Engineer: A tyrosine sits on a strand at the center of this site, on a dihydropteroate synthase type-2 family protein from Leptospira. The binder is an 88-residue miniprotein.

Target sequence: MIFDPGMGFFLSPDFQVSFEVLRRIQTLREEFSPMMVSVTKKSFLGNALGGLKVDEREIATVIAELYLSIQNVEYIRTHEPKNLKQALGIWNLLRL

Starting binder: SDDSVFVLSAEVKAGGGKEVTALVLNVPSDNPEESIENFYELVKEEAEEDDDADVSVDVEVEKSDPKLRRKVEKLVEEFLEELEELEQ

Modelled complex:
């Protein structure tokens, strides 16, 4: 069974709650795995950065998705696959 | 463990071709079969939400392990054949 913890407004209108979940995602993954996470262009990312609109969230999205991959989240759902692939490609070279 | 990392992504395009959703898997070298089977189930669920969805799958290899790469490519081929049967 694949767990999806849910992110963003439906979890809480307070963006800090979503970031608390992300900061603790490794702990959650160790208890609820395999896990799928979707953060792509969600409002909590924009709200944290002073109100970015959806089309301004690409960098924040790829950073959050890269962080999740570093934390060993198995499945990432994204609308920006080229950005994530590029970030993972560089990250994997650097962690050697 | 020191392992090869594959990035497997499936892009699911809505019938109009305007919106792309992708599922990305970091393929672990120690148990790729279960991870790829779970990935297939997620892709199938996403594709079934749109009768005209187009699915494409890319396999990217960060380190070369020819045995693992061949196994991953075979599993991907098998589930793409199953997806084609669902659309028929």
């Amino acid at each position: 069974m694949i767990f999806d913890p849910g992110m963003g407004f439906f979890l809480s209108p307070d963006f800090q709650v979503s970031f608390e979940v992300l900061r603790r995602i490794q702990t959650l993954r160790e208890e609820f795995s395999p896990m799928m996470v979707s953060v792509t262009k969600k409002s909590f990312l924009g709200n944290a950065l002073g109100g970015l609109k959806v089309d301004e969230r690409e960098i924040a999205t790829v950073i959050a998705e890269l962080y999740l991959s570093i934390q060993n989240v198995e499945y990432i759902r994204t609308h920006e696959p080229k950005n994530l692939k590029q970030a993972l490609g560089i990250w994997n070279l650097l962690r050697l | 463990s020191d392992d090869s990392v594959f990035v497997l992504s499936a892009e699911v395009k809505a019938g109009g071709g305007k919106e792309v959703t992708a599922l990305v898997l970091n393929v672990p070298s120690d148990n790729p079969e279960e991870s790829i089977e779970n990935f297939y189930e997620l892709v199938k669920e996403e594709a079934e939400e749109d009768d005209d969805a187009d699915v494409s799958v890319d396999v990217e290899v960060e380190k070369s392990d020819p045995k693992l790469r061949r196994k991953v490519e075979k599993l991907v081929e098998e589930f793409l054949e199953e997806l084609e049967e669902l659309e028929q």

How do they meet?

Analyst: The binder's second strand pairs with target Ile76 and Thr78, while its first helix covers that tyrosine, Tyr75. All structures and binding effects here are predictions, with no binder made or tested.

Engineer: Binder Glu60 forms a salt bridge with target Lys85. What does E60D do?

Analyst: It is computed to be neutral. The shorter aspartate keeps the bridge, so either acid seems adequate. The parent sequence, meaning the best so far, stays.

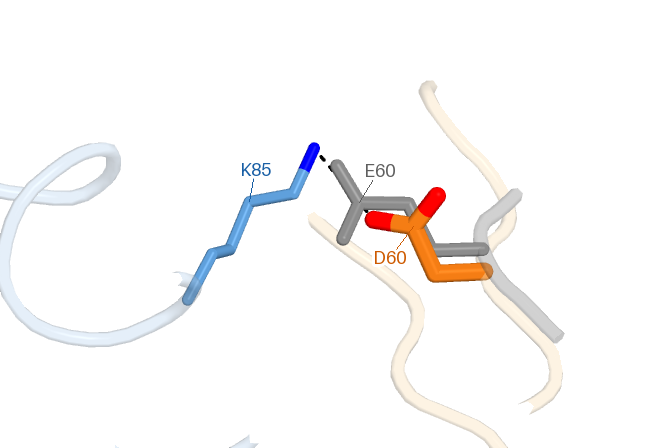
E60D beside target Lys85, with the old side chain gray, the new one orange and target residues blue. Each close-up shows one of several predicted models, with close polar atoms joined by dashes; the text goes by what most predictions agree on, which may be fewer bonds.

Engineer: What about V5I, A22L and L42S? Binder Val5 touches target Asn92, Ala22 pairs with target Thr78 and touches Pro81, and Leu42 rests on target Ile2, Met36 and Tyr75.

Analyst: The variant is predicted to bind worse, and no reliable complex emerges. Leucine may crowd the strand pairing, or serine may leave a hydrophobic patch uncovered.

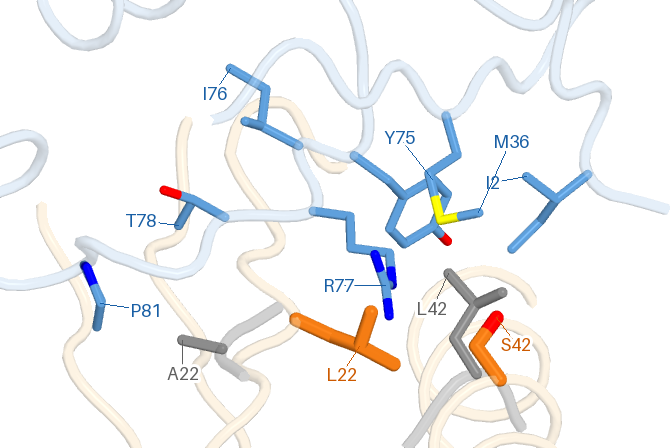
A22L and L42S near target Met36, Tyr75, Thr78 and Pro81.

Engineer: Binder Leu23 lies against target Arg77. And L23F?

Analyst: That is expected to help, and it joins the parent sequence. Phenylalanine keeps the contact, perhaps offering arginine a broader, flatter surface. Binder Asn26 also gains a hydrogen bond to target Asn92.

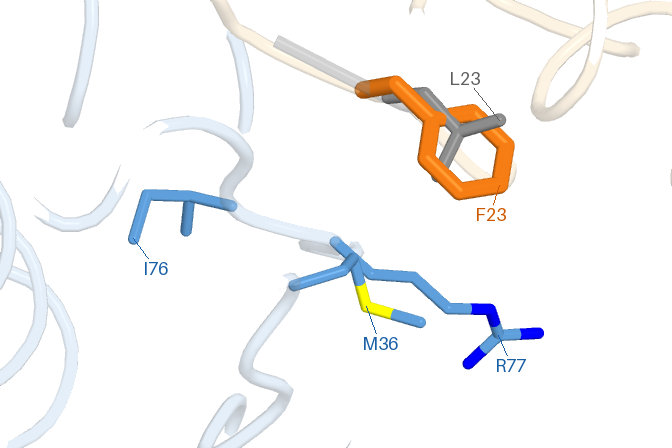
L23F with target Met36, Ile76 and Arg77.

Engineer: Take V20T, A22T and F23W, along the pairing strand. The old residues meet target His79, Thr78 with Pro81, and Arg77, respectively.

Analyst: Together they are computed to be strongly unfavorable, leaving the binder's placement uncertain. A branched threonine or bulky tryptophan may not fit, but their effects are inseparable.

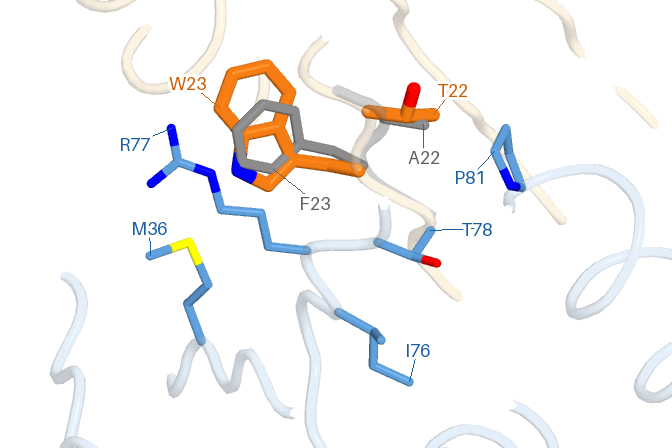
A22T and F23W near target Arg77, Thr78 and Pro81.

Engineer: How do V5M, E41R and D51P fare? Only Val5 has a steady partner, target Asn92.

Analyst: Predicted binding is about the same, so the parent sequence stands. Binder Met5 reaches target Arg95 and Asn26 meets target Leu88, but other contacts disappear, including Asn26's bond to target Asn92. Gains and losses may cancel.

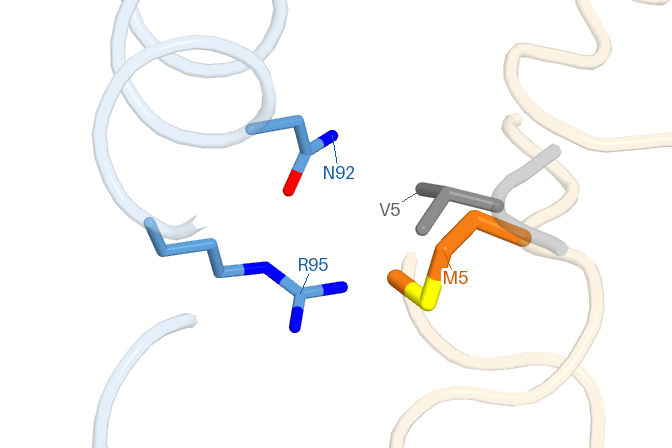
V5M beside target Asn92 and Arg95.

Engineer: Consider F23D, N38I and F39H. Binder Phe23 touches target Arg77, Asn38 touches target Ile2 and Tyr75, and Phe39 also meets that tyrosine.

Analyst: This set is expected to hurt badly, and it yields no dependable pose. Aspartate could in principle pair with arginine, but losing two phenyl rings may cost too much packing.

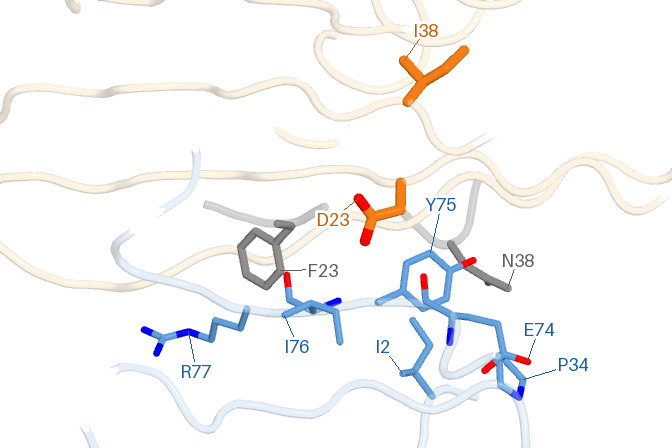
N38I and F23D, laid onto the earlier design's pose, near target Ile2, Tyr75 and Arg77.

Engineer: Binder Leu25 rests on target Tyr75. What comes of L25R?

Analyst: It is predicted to bind better and is carried forward. Arginine still lies against the tyrosine, hydrogen-bonds to it and reaches target Glu74, where a positive charge plausibly suits the acid. Binder Asn26 gains target Leu88 and Val27 gains target Asn72, although binder Val5, Val7 and Glu60 lose contacts.

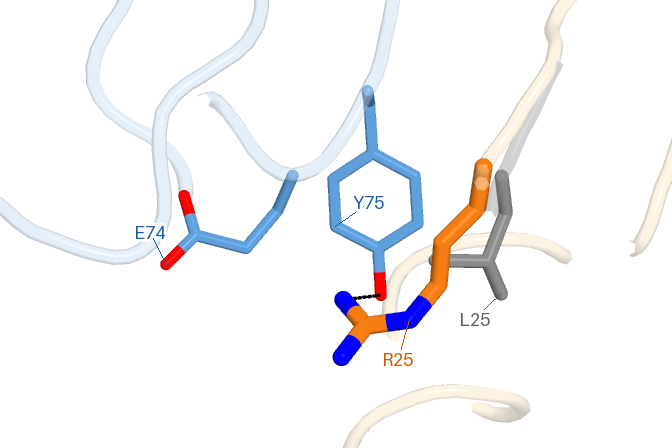
L25R with target Glu74 and Tyr75.

Engineer: Next door, binder Asn26 touches target Leu88 and hydrogen-bonds to Asn92. What about N26K?

Analyst: A large loss in binding is predicted. Lysine only grazes target Ser69, Asn72 and Glu74. Binder Glu60 regains its salt bridge, but Arg25 loses its hydrogen bond and Val27 its contact with target Asn72, suggesting that the longer side chain unsettles the loop.

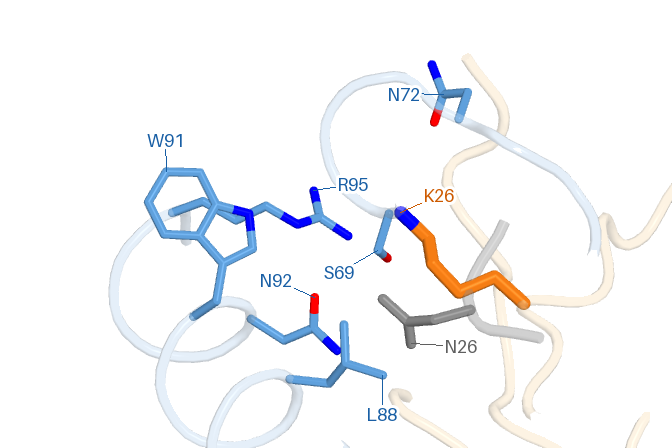
N26K among target Ser69, Asn72, Leu88 and Asn92.

Engineer: And A22Y, V27S and N38H? Binder Ala22 sits by target Thr78 and Pro81, Val27 by target Asn72 and Glu74, and Asn38 by target Ile2 and Tyr75.

Analyst: They are computed to be highly unfavorable, with no trustworthy arrangement. Tyrosine may be too large for the alanine's space, though the other replacements could contribute.

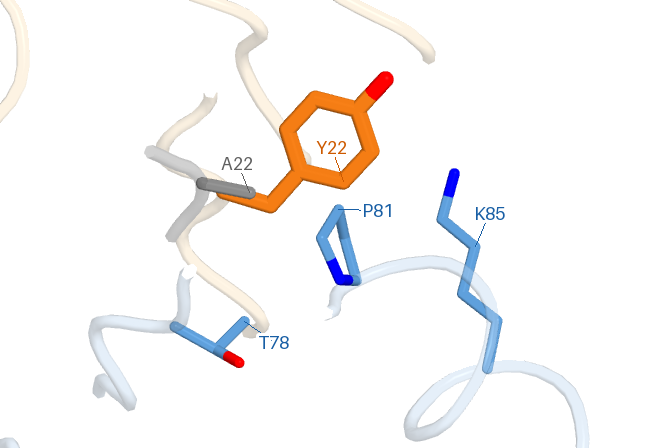
A22Y near target Thr78, Pro81 and Lys85.

Engineer: Suppose E11P, A22L and F39W come together. Binder Glu11 and Ala22 both touch target Pro81, and Phe39 touches target Tyr75.

Analyst: The variant is predicted to bind far worse, and its docking is unresolved. Proline removes a backbone hydrogen-bond donor from a strand, while the other two add bulk. Any could be responsible.

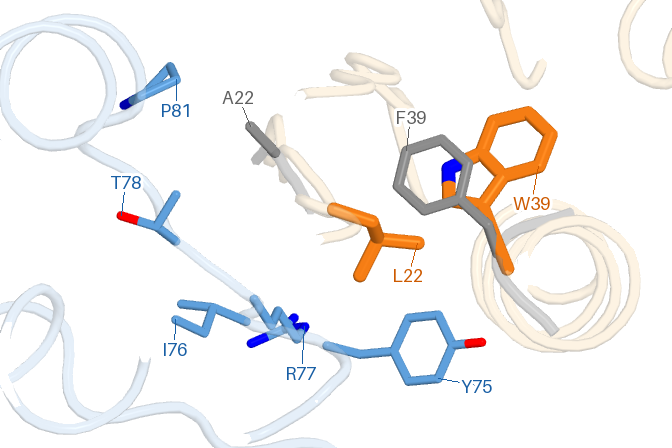
A22L and F39W near target Tyr75, Thr78 and Pro81.

Engineer: What of E19I, A22M and D58R? Binder Glu19 brushes target His79, Ala22 pairs with target Thr78, and Asp58 bridges to target Lys85.

Analyst: Expect them to hurt severely; no convincing complex forms. Arginine would put like charges together, and methionine again enlarges binder position 22, so there are at least two plausible causes.

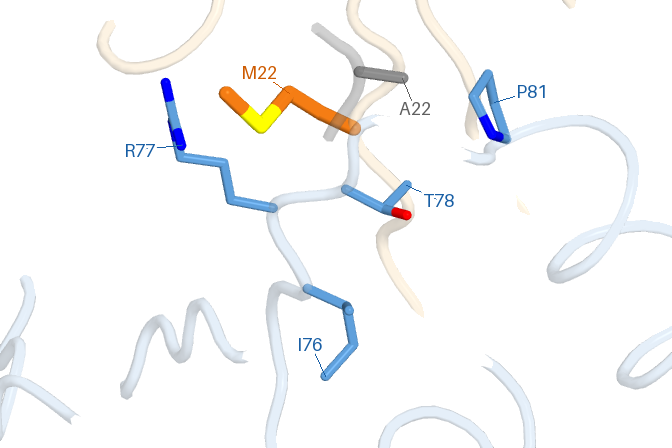
A22M, laid onto the earlier design's pose, near target Thr78 and Pro81.

Engineer: How about G16N, F23Y and R25L? Binder Gly16 has no steady partner, Phe23 now touches target Met36 and Arg77, and Arg25 meets target Glu74 and Tyr75.

Analyst: The combination is computed to be very unfavorable. Binder Tyr23 adds a hydrogen bond to target Arg77, but Leu25 keeps only its packing on target Tyr75, and the neighboring loop loses contacts. Undoing the earlier arginine gain probably explains part of it.

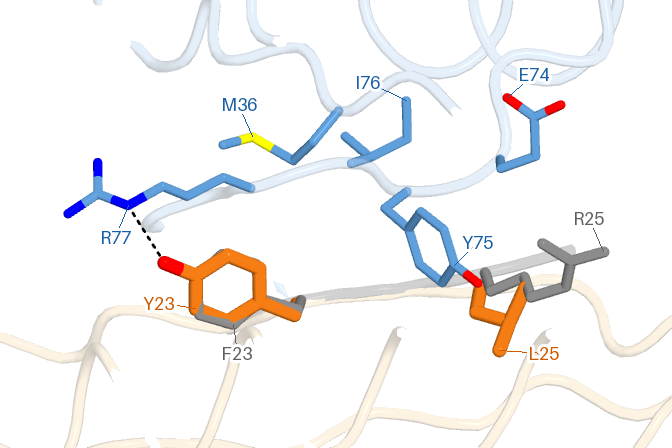
F23Y and R25L with target Met36, Glu74, Tyr75 and Arg77.

Engineer: Take N26R, N38D and D58N. The old residues contact target Leu88 with Asn92, Ile2 with Tyr75, and Lys85, respectively.

Analyst: Much worse binding is predicted, without a credible pose. Arginine may disturb the loop as lysine seems to, while the other replacements put charge beside a hydrophobic patch and remove a salt bridge.

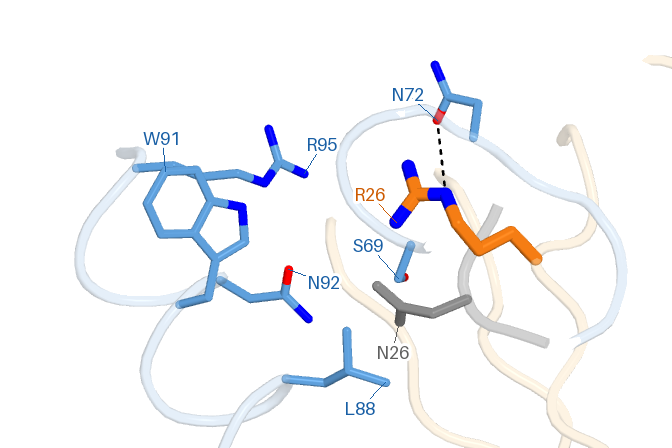
N26R among target Ser69, Asn72, Leu88 and Asn92.

Engineer: What do D2N, V5M and K63R do? Binder Val5 skims target Arg95, and the other two lack steady partners.

Analyst: They are expected to help, and all three enter the parent sequence. Binder Met5 still only skims that arginine and the others gain nothing, so the contacts don't explain the result.

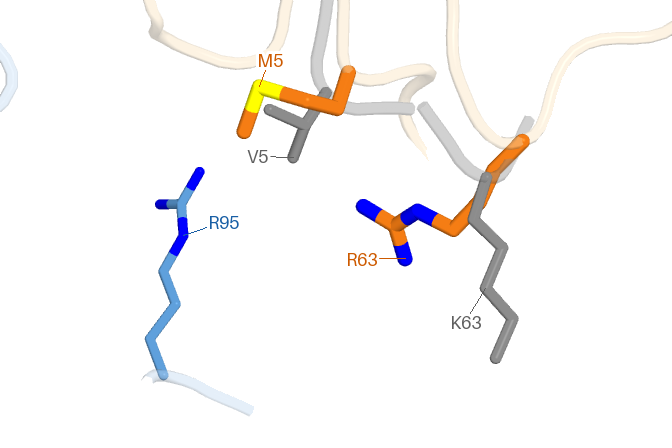
V5M and K63R near target Arg95.

Engineer: And E11D, N26D and L42F? Binder Glu11 touches target Pro81, Asn26 meets target Leu88 and Asn92, and Leu42 covers target Ile2, Met36 and Tyr75.

Analyst: The computed effect is strongly unfavorable, and the binder finds no reliable position. Aspartate lacks asparagine's side-chain hydrogen-bond donor, and phenylalanine may overfill the leucine's spot, but neither is isolated.

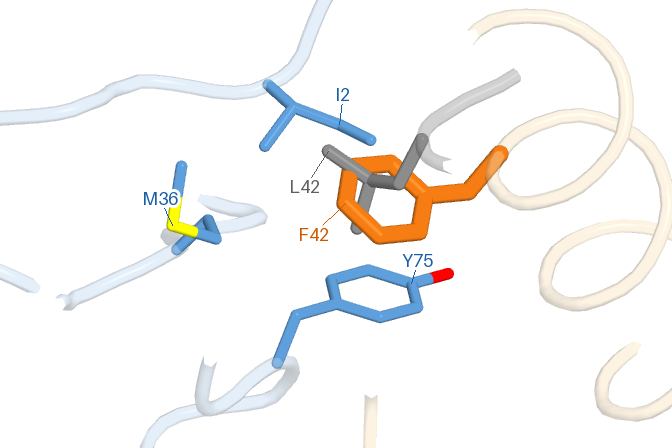
L42F against target Ile2, Met36 and Tyr75.

Engineer: What does N26K do in this parent sequence, where binder Asn26 still meets target Leu88 and Asn92?

Analyst: Again it is predicted to bind far worse. Lysine now hydrogen-bonds to target Ser69, yet binder Arg25 and Val27 suffer the same losses as before. New bonds apparently cannot replace the asparagine's fit.

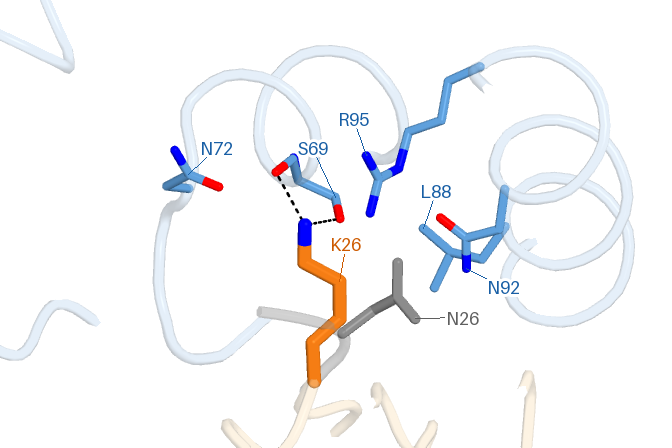
N26K with target Ser69, Leu88 and Asn92.

Engineer: Consider F39L, A47I and E62F. Binder Phe39 rests on target Tyr75, while Ala47 and Glu62 have no steady contact here.

Analyst: This variant is computed to be favorable and becomes the parent sequence. Binder Leu39 keeps the tyrosine contact, and Ile47 stays clear of the target. Binder Phe62 settles on target Gly89, Asn92 and Leu93, and Met5 on target Asn92, Arg95 and Leu96. Glycine's lack of a side chain plausibly leaves room for a ring, though the credit belongs to the set.

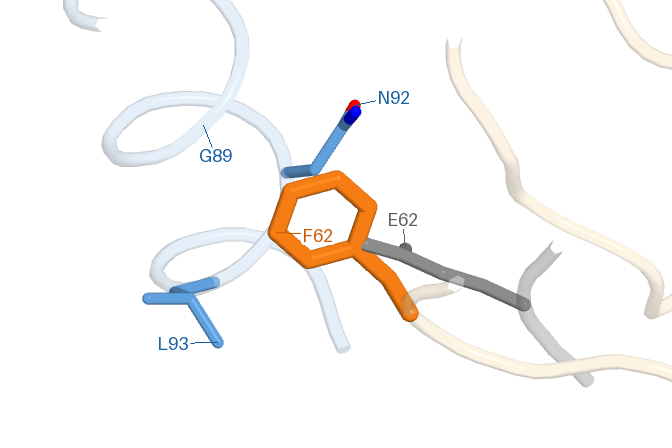
E62F, with the old binder laid onto the new pose, beside target Gly89, Asn92 and Leu93.

Engineer: What about T21N, F23Q and L39I? Binder Thr21 touches target Arg77 and hydrogen-bonds to His79, Phe23 lies on that arginine, and Leu39 on target Tyr75.

Analyst: They are expected to hurt greatly, and no dependable complex results. Losing threonine's strand preference and the aromatic ring may weaken the pairing strand.

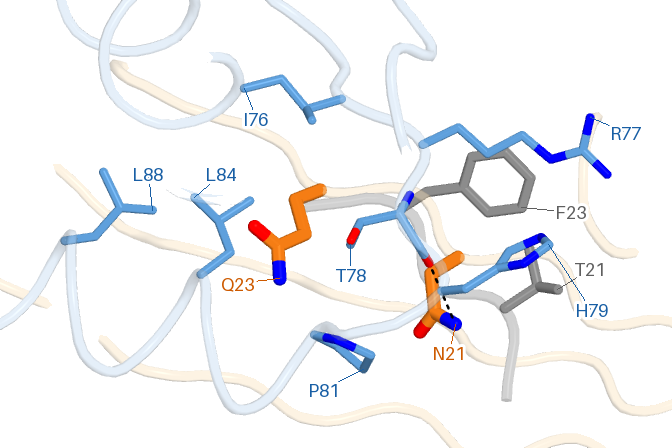
F23Q and T21N near target Arg77, Thr78 and His79.

Engineer: Which design is best overall?

Analyst: The one carrying D2N, V5M, L23F, L25R, F39L, A47I, E62F and K63R. It is predicted to bind far better than the start, with a confidently modelled interface.

Final binder: SNDSMFVLSAEVKAGGGKEVTAFVRNVPSDNPEESIENLYELVKEEIEEDDDADVSVDVEVFRSDPKLRRKVEKLVEEFLEELEELEQ

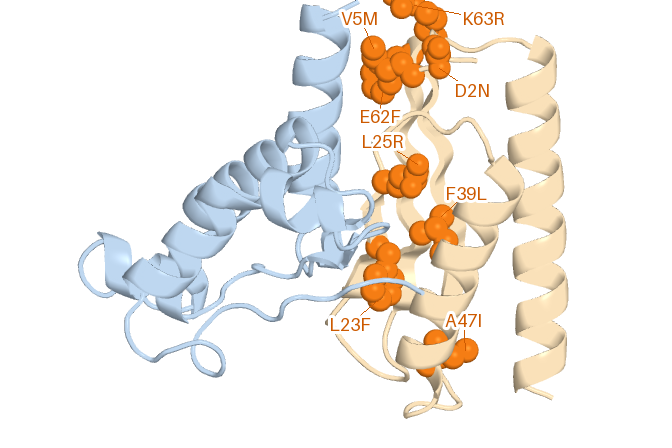
The final complex, with the target pale blue, the binder pale orange and side chains that differ from the start as orange spheres.

Engineer: So what does this target want?

Analyst: The predictions favor a binder strand paired with target Ile76 and Thr78, with phenylalanine at binder position 23 against target Arg77, arginine at 25 beside target Glu74 and Tyr75, and asparagine at 26 by target Leu88 and Asn92. The best design also covers target Tyr75 with leucines at 39 and 42, sets acids near target Arg77 and Lys85, and lays Met5 and Phe62 on the target's last helix, though their individual contributions are unresolved.

The clearest thing to avoid is lysine at binder position 26. The predictions also favor keeping binder Ala22 small, since every variant enlarging it fares worse, although always alongside other replacements.